# Fitting a nanobody to ribosomal protein mL53

One arginine stands apart in this binding site: it projects from a helix, while the rest of the site lies on strands and loops. The target is large ribosomal subunit protein mL53 from Streptophytina, possibly a single domain of it, and the binder is a nanobody. Nothing here is measured; all structures and effects on binding are computed.

Target sequence: MLKYLSKVRVEFNALDKRASSALEFLAQCNSRKARSSNPNCEVVVKRRTDNAPPVVAVTFTNGREEVMDGTSMAANQIRTKILEQAELMETEKMFRDAGYDWPVIIPMEEVEASRREMAMKAEKKAEKKIVSKTGTETKLS

Starting nanobody: EVQLVESGGGVVQPGGSLRLSCVASRISLRNRMMAWYRQTPGNQRDWLATITTTDRTHYADSVKGRFTVSRDNAKNTVYLQMNSLRPEDTALYYCRDYTHDYWGQGTLVTVSS

Backbone model:
């Protein structure tokens, strides 16, 4: 879980009934498995005395930041969101370890061709939209 | 360099209203979890209101019903509408981006007769 995180910040009031998901997530971050996956990940706990909503904020090793509202997300949902981003980063690592850049750089000629194709599709789509409005009725709502 | 700038503070009579603004340089506040705090002399910063990434709002009991946090994505601005102001609302008001642990200089609100 922590493999691609550089920092985890958990903010909560220990007396807040809404803090249970943030506390469970924090416990997972301090587990032996999590720590061994990335011992360099900083885990910061900010205990509050007010009723501010519990917060989980993470920084990925690529600099991406995510902030999650602990009142609307269970601990498994928080973990799932992190693992989705980590999956993308694992893919990036595989390409970089094989000697590729990430994201993959497409030759300018292919980019220009794709842009022309997208522009043609967008123009056709706009023409269809105009014809559909001037026609009697569309079958799509 | 990212900066959060609070504005809209001033002197107002009890029962009056003010709207505070928070804008950021070089970042979009769209879909960010943002909060308002205030600090009175000799005290810690008190949390007042939070607007989440999905625009859900949370309020401290002391301001619930009187203060409203909102976001205007077109202006890249988060607001705190303060109504029915009381002398105890006199404080330096700060906005916060939960993504970073950064605080601006704040904007002063004085409520006095």
């Amino acid at each position: 879980m922590l493999k691609y995180l550089s920092k985890v910040r958990v903010e909560f009031n220990a007396l807040d009934k809404r803090a249970s998901s943030a506390l469970e997530f924090l416990a997972q971050c301090n587990s032996r498995k999590a720590r061994s996956s990335n011992p360099n990940c900083e885990v910061v706990v900010k205990r509050r005395t007010d009723n501010a909503p519990p917060v989980v904020a993470v920084t990925f090793t690529n600099g991406r930041e995510e902030v999650m509202d602990g009142t609307s997300m269970a601990a498994n949902q928080i973990r799932t969101k992190i693992l989705e981003q980590a999956e993308l980063m694992e893919t990036e690592k595989m390409f970089r370890d094989a000697g590729y850049d990430w994201p993959v750089i497409i030759p300018m000629e292919e980019v220009e061709a794709s842009r022309r194709e997208m522009a043609m599709k967008a123009e056709k789509k706009a023409e269809k939209k105009i014809v559909s409005k001037t026609g009697t009725e569309t079958k799509l709502s | 360099e990212v900066q959060l700038v609070e504005s809209g503070g001033g002197v107002v009579q009890p029962g009056g209203s003010l709207r505070l603004s928070c804008v950021a340089s070089r970042i979009s506040l769209r879909n960010r979890m943002m909060a308002w705090y205030r600090q009175t002399p000799g005290n810690q910063r008190d949390w007042l209101a939070t607007i989440t990434t999905t625009d859900r709002t949370h309020y401290a009991d002391s301001v619930k019903g009187r203060f409203t946090v909102s976001r205007d994505n077109a202006k890249n601005t988060v607001y705190l509408q303060m109504n029915s102001l009381r002398p105890e609302d006199t404080a330096l008001y700060y906005c916060r981006d939960y993504t970073h642990d950064y605080w601006g200089q704040g904007t002063l609100v004085t409520v006095s007769s």

Numbering is sequential along each chain, with no antibody scheme. Every mutation is in the nanobody, and each mutant is made from and compared with the parent, the best design so far.

## p.His100Tyr

His100, in CDR3, packs against target Glu65 and hydrogen-bonds to it. When p.His100Tyr is introduced, predicted binding is essentially unchanged. Tyrosine keeps the packing without the hydrogen bond, which suggests that the bond is dispensable. The parent is retained.

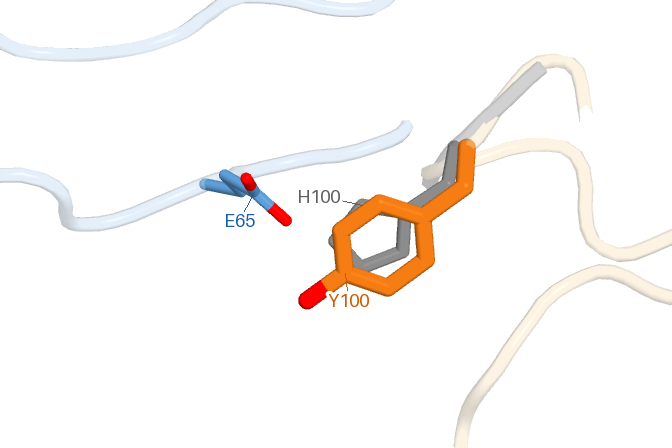
p.His100Tyr beside target Glu65, with the old side chain gray, the new one orange and target residues blue. In every panel, a dashed line is a polar contact in that particular model; a bond that most other predictions lack is treated as absent in the text.

## p.Thr99Arg

Thr99, also in CDR3, rests on target Glu65 and Val67. Predicted binding after p.Thr99Arg is reduced. Arginine keeps both contacts and adds a backbone hydrogen bond to target Arg9, but forms no salt bridge. Its charge may go uncompensated in this pose, and threonine stays.

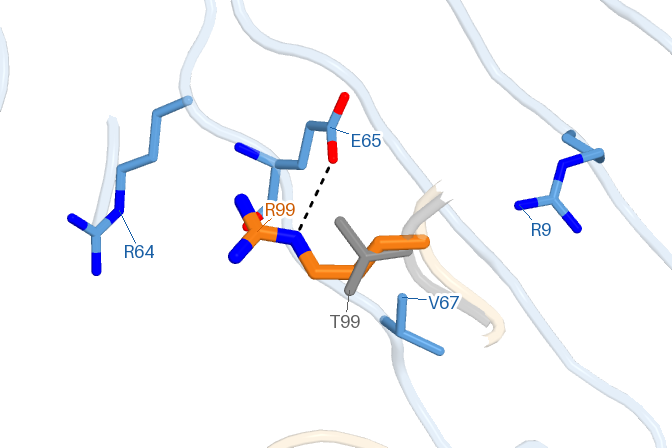
p.Thr99Arg with target Arg9, Arg64, Glu65 and Val67.

## p.Met33Asn

Met33, in CDR1, lies on target Val55 and Val67. Modelled affinity after p.Met33Asn stands far below the parent's, and no reliable pose emerges. A short polar amide is probably a poor cover for these hydrophobic valines. Methionine stays.

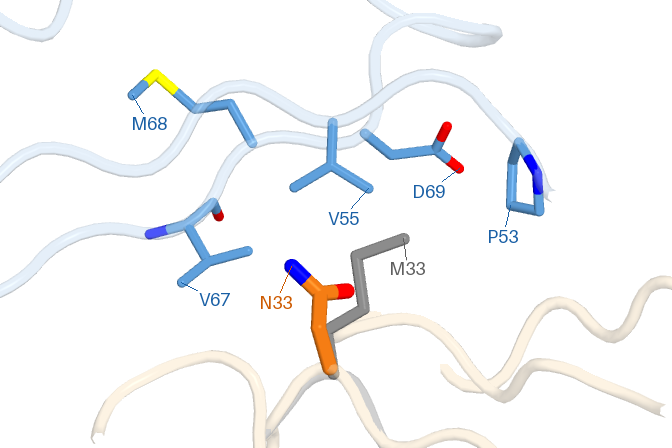
p.Met33Asn laid onto the parent's pose, with target Pro53, Val55, Val67, Met68 and Asp69.

## p.Arg32Asp

Arg32, in CDR1, has no lasting contact with the target. The p.Arg32Asp mutant is predicted to perform better, and becomes the parent.

Aspartate only grazes target Val67, but other contacts shift. Binder His58 gives up packing on target Thr71 and hydrogen-bonds to Arg18, the helical arginine. Binder Trp47 reaches target Asp50, and binder Thr99 reaches target Glu66. The benefit is probably indirect, through loop shape or overall charge.

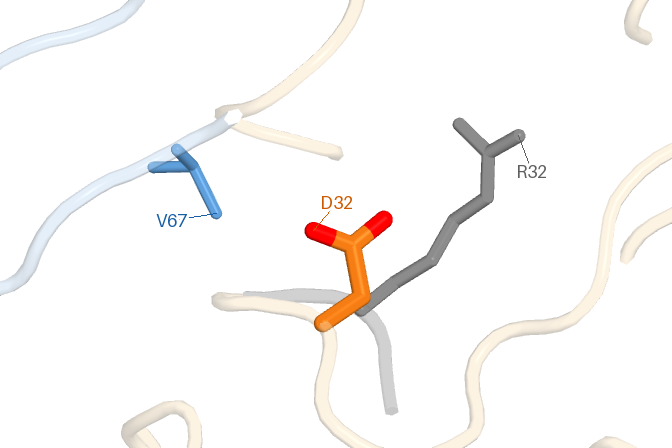
p.Arg32Asp beside target Val67.

## p.Arg96His

Arg96, in CDR3, forms a salt bridge with target Glu11 while close to the like charges of target Arg9, Lys46 and Arg48. The prediction flags p.Arg96His as far looser than the parent, with no dependable pose. Histidine is shorter and mostly neutral, so losing the bridge probably outweighs any relief from repulsion. Arginine stays.

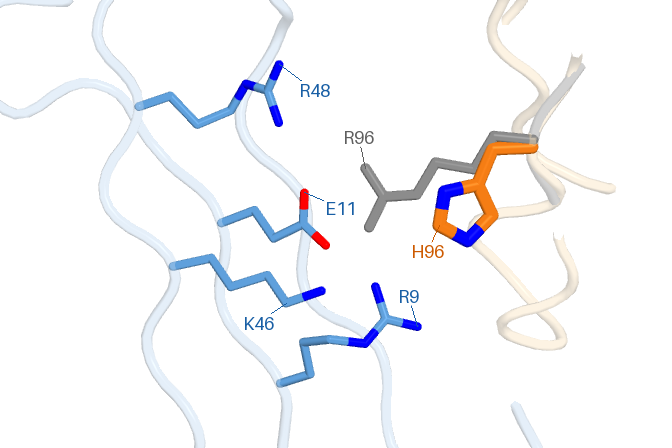
p.Arg96His laid onto the parent's pose, with target Arg9, Glu11, Lys46 and Arg48.

## p.Tyr98Lys

Tyr98, in CDR3, packs on target Val55 and makes a backbone hydrogen bond to target Arg9. When p.Tyr98Lys is introduced, predicted binding weakens greatly and the pose becomes uncertain. Lysine lacks a flat ring and would bring positive charge near Arg9; either could be responsible. The mutation is dropped.

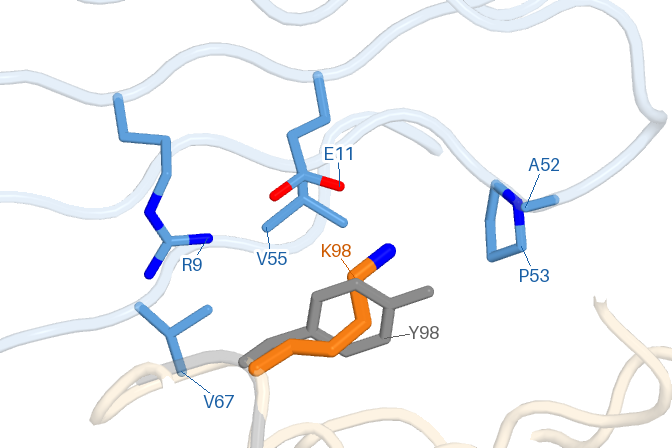
p.Tyr98Lys laid onto the parent's pose, with target Arg9, Glu11, Pro53 and Val55.

## p.His58Trp

His58, in CDR2, hydrogen-bonds to target Arg18 and packs on target Pro53. Computed binding after p.His58Trp is sharply reduced, and the complex cannot be placed with confidence. The indole may be too bulky, and it cannot accept a hydrogen bond as histidine does. Histidine stays.

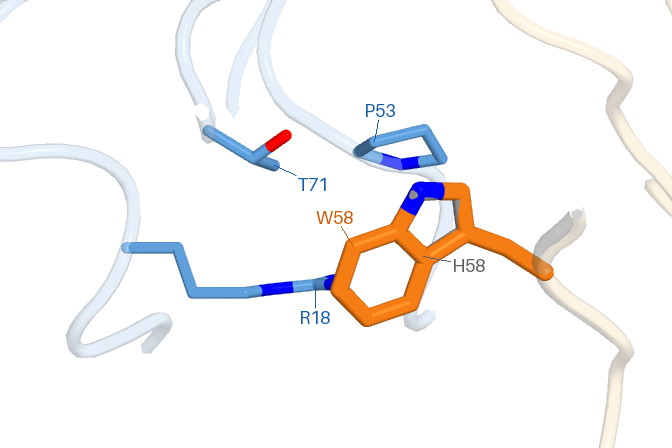
p.His58Trp laid onto the parent's pose, with target Arg18, Pro53 and Thr71.

## p.His100Tyr in the Asp32 parent

His100 still packs against and hydrogen-bonds to target Glu65. Predicted affinity after p.His100Tyr stands above the parent's, and the mutation is carried forward.

Tyrosine again keeps only the packing. Binder His58 regains target Thr71, while binder Met33 leaves target Pro53 and binder Asp101 loses a salt bridge to target Arg9. These exchanges do not clearly explain the gain, but the mutation's value appears to depend on position 32.

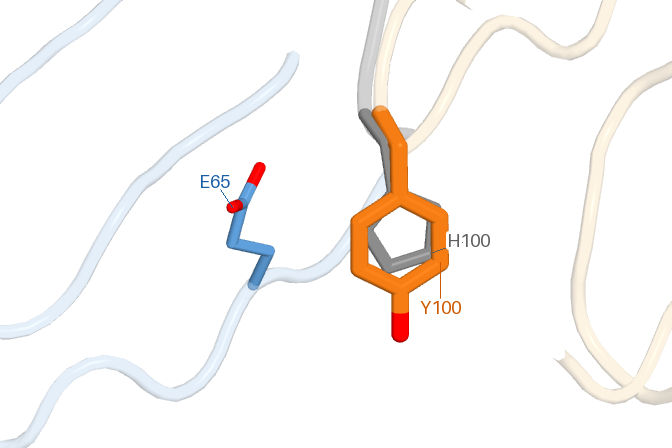
p.His100Tyr in the Asp32 parent, beside target Glu65.

## p.Asp32Glu

Asp32 only brushes target Val67. The p.Asp32Glu mutant is expected to perform worse than the parent. Glutamate makes the same marginal contact, and binder Met33 recovers target Pro53, so the contacts offer no explanation. Negative charge alone seems insufficient, and aspartate stays.

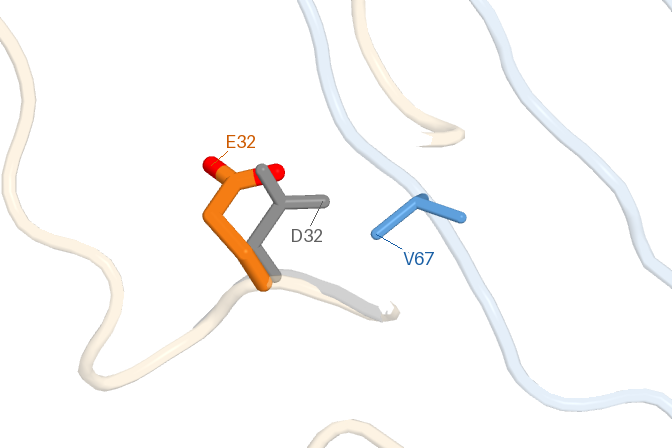
p.Asp32Glu beside target Val67.

## p.Thr99Arg in the Asp32, Tyr100 parent

Thr99 now lies across target Glu65, Glu66 and Val67. The prediction flags p.Thr99Arg as tighter, and this mutant becomes the parent.

Arginine keeps that packing, forms a salt bridge with Glu66 and hydrogen-bonds to the Glu65 backbone, despite approaching target Arg64. Binder Arg56 also gains a salt bridge with target Asp69. Unlike in the starting design, Arg99 finds an acidic partner, which plausibly accounts for the reversal.

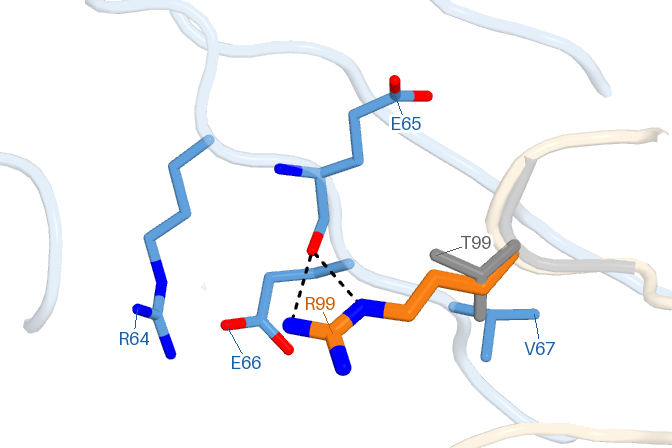
p.Thr99Arg with target Arg64, Glu65, Glu66 and Val67.

## p.Asp101Gly

In this parent, Asp101 of CDR3 forms salt bridges with target Arg9 and Lys46, packs on Arg9 and sits near the like-charged target Glu11. When p.Asp101Gly is introduced, modelled binding is greatly weakened. Glycine scarcely reaches Arg9, and binder Tyr98 loses its packing on Glu11. The carboxylate probably anchors the loop to this basic patch, and it is kept.

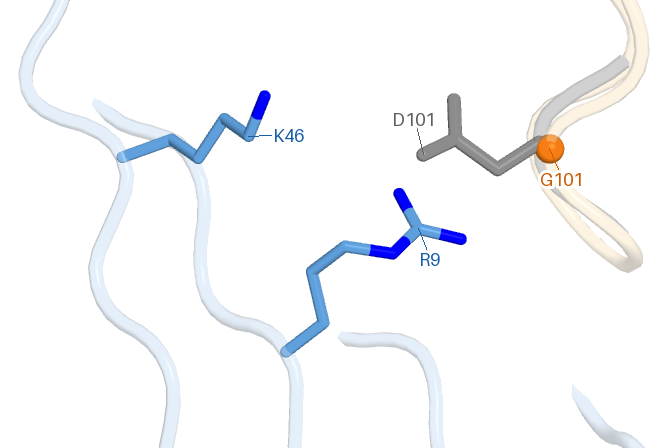
p.Asp101Gly with target Arg9 and Lys46.

## p.Asp32Gly

Asp32 remains in glancing contact with target Val67. Predicted binding after p.Asp32Gly is reduced. Glycine is just as peripheral, but binder Arg99 loses its hydrogen bond to the target Glu65 backbone and moves away from target Arg64. Aspartate may help position the neighbouring loop, and it stays.

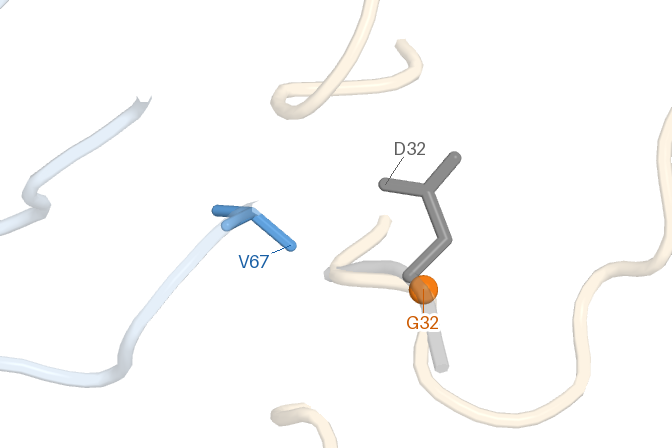
p.Asp32Gly beside target Val67.

## p.Thr53Phe

Thr53, in CDR2, hardly meets target Val67. Computed affinity after p.Thr53Phe stands below the parent's. Phenylalanine does pack on the valine, so the contacts leave the loss unexplained: added hydrophobic contact need not help. Threonine stays.

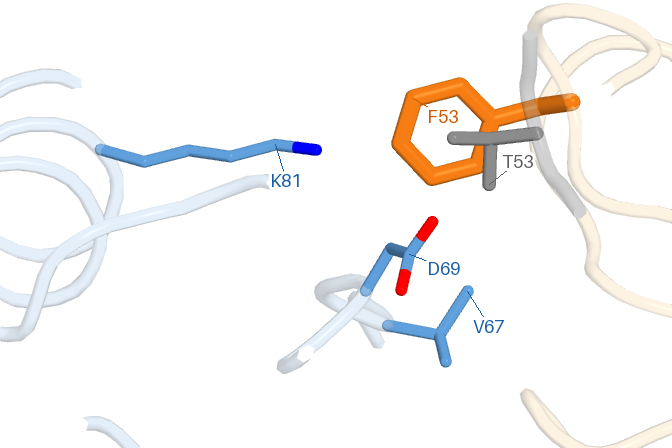
p.Thr53Phe with target Val67, Asp69 and Lys81.

## p.Tyr98His

Tyr98 now packs on target Glu11 and Val55, with its backbone hydrogen bond to target Arg9 intact. The p.Tyr98His mutant is predicted to perform on par with the parent, which is retained. Histidine loses Glu11 but keeps the other contacts. Set beside the lysine result, this suggests that a flat, largely uncharged ring is what matters.

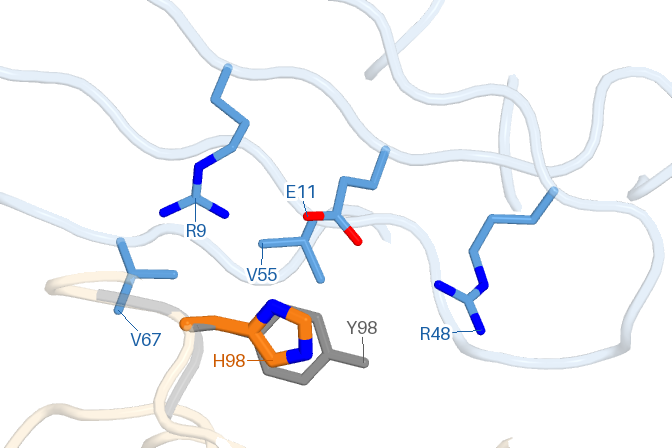
p.Tyr98His with target Arg9, Glu11 and Val55.

## p.Tyr100Ile

Tyr100 lies against target Glu65. The prediction flags p.Tyr100Ile as much looser, and it is dropped. Isoleucine makes only faint contact with Glu65. Binder Arg99 exchanges its hydrogen bond to that residue's backbone for a salt bridge to its side chain, and binder Met33 shifts from target Asp69 to Pro53. A ring, whether histidine or tyrosine, probably covers the glutamate better than a branched side chain.

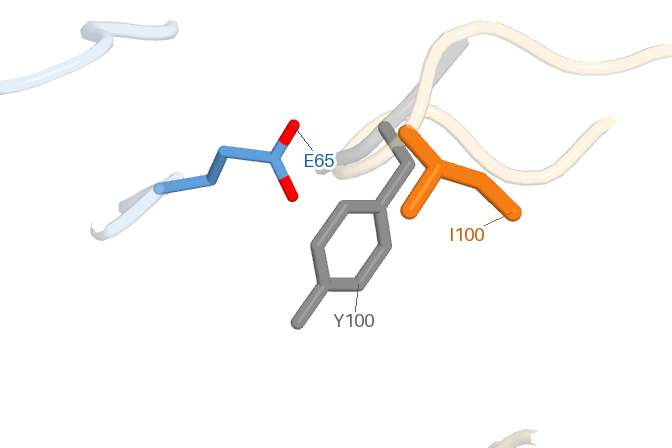
p.Tyr100Ile beside target Glu65.

## p.Arg99Asn

Arg99 packs along target Glu65, Glu66 and Val67, with a salt bridge to Glu66 and a hydrogen bond to the Glu65 backbone. When p.Arg99Asn is introduced, predicted binding falls steeply. Asparagine keeps only the packing on Glu65 and Val67, probably lacking the reach and charge to engage Glu66. Binder His58 also switches its hydrogen bond from target Arg18 to Asp69, and binder Tyr98 leaves target Glu11. Arginine stays.

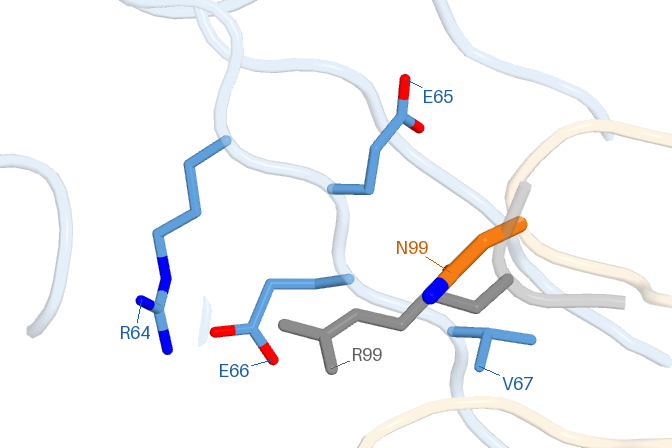
p.Arg99Asn with target Arg64, Glu65, Glu66 and Val67.

## The resulting design

The best design is p.Arg32Asp + p.Thr99Arg + p.His100Tyr. It is predicted to bind far better than the starting nanobody, with a confidently modelled interface.

Final nanobody: EVQLVESGGGVVQPGGSLRLSCVASRISLRNDMMAWYRQTPGNQRDWLATITTTDRTHYADSVKGRFTVSRDNAKNTVYLQMNSLRPEDTALYYCRDYRYDYWGQGTLVTVSS

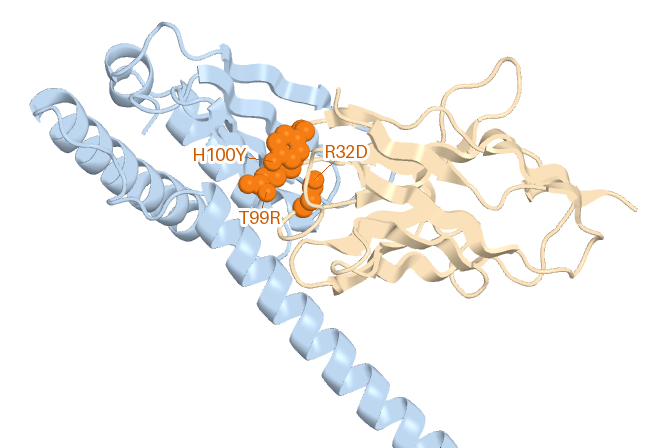
The final complex, with the target pale blue, the binder pale orange and the side chains that differ from the start as orange spheres.

## What mL53 asks of a binder

The predictions favor a CDR3 whose charges complement the target's: Arg96 for target Glu11, Asp101 for target Arg9 and Lys46, and Arg99 for target Glu66. Between them they favor rings, with tyrosine or histidine at 98 over target Val55 and tyrosine at 100 against target Glu65. Context matters, since Tyr100 helps only once Asp32 is present, and Arg99 only in the parent carrying both.

Outside CDR3, they favor hydrophobic Met33 over the target's valines, compact His58 beside target Arg18 and Pro53, and aspartate at 32 despite its slight contact. Binder Tyr37, Trp47, Thr50, Thr52 and Arg56 complete the modelled interface but are untested.

They disfavor shortening or neutralizing the charged CDR3 side chains, replacing the rings with lysine at 98 or isoleucine at 100, putting a small polar residue at 33, and adding aromatic bulk at 53 or 58.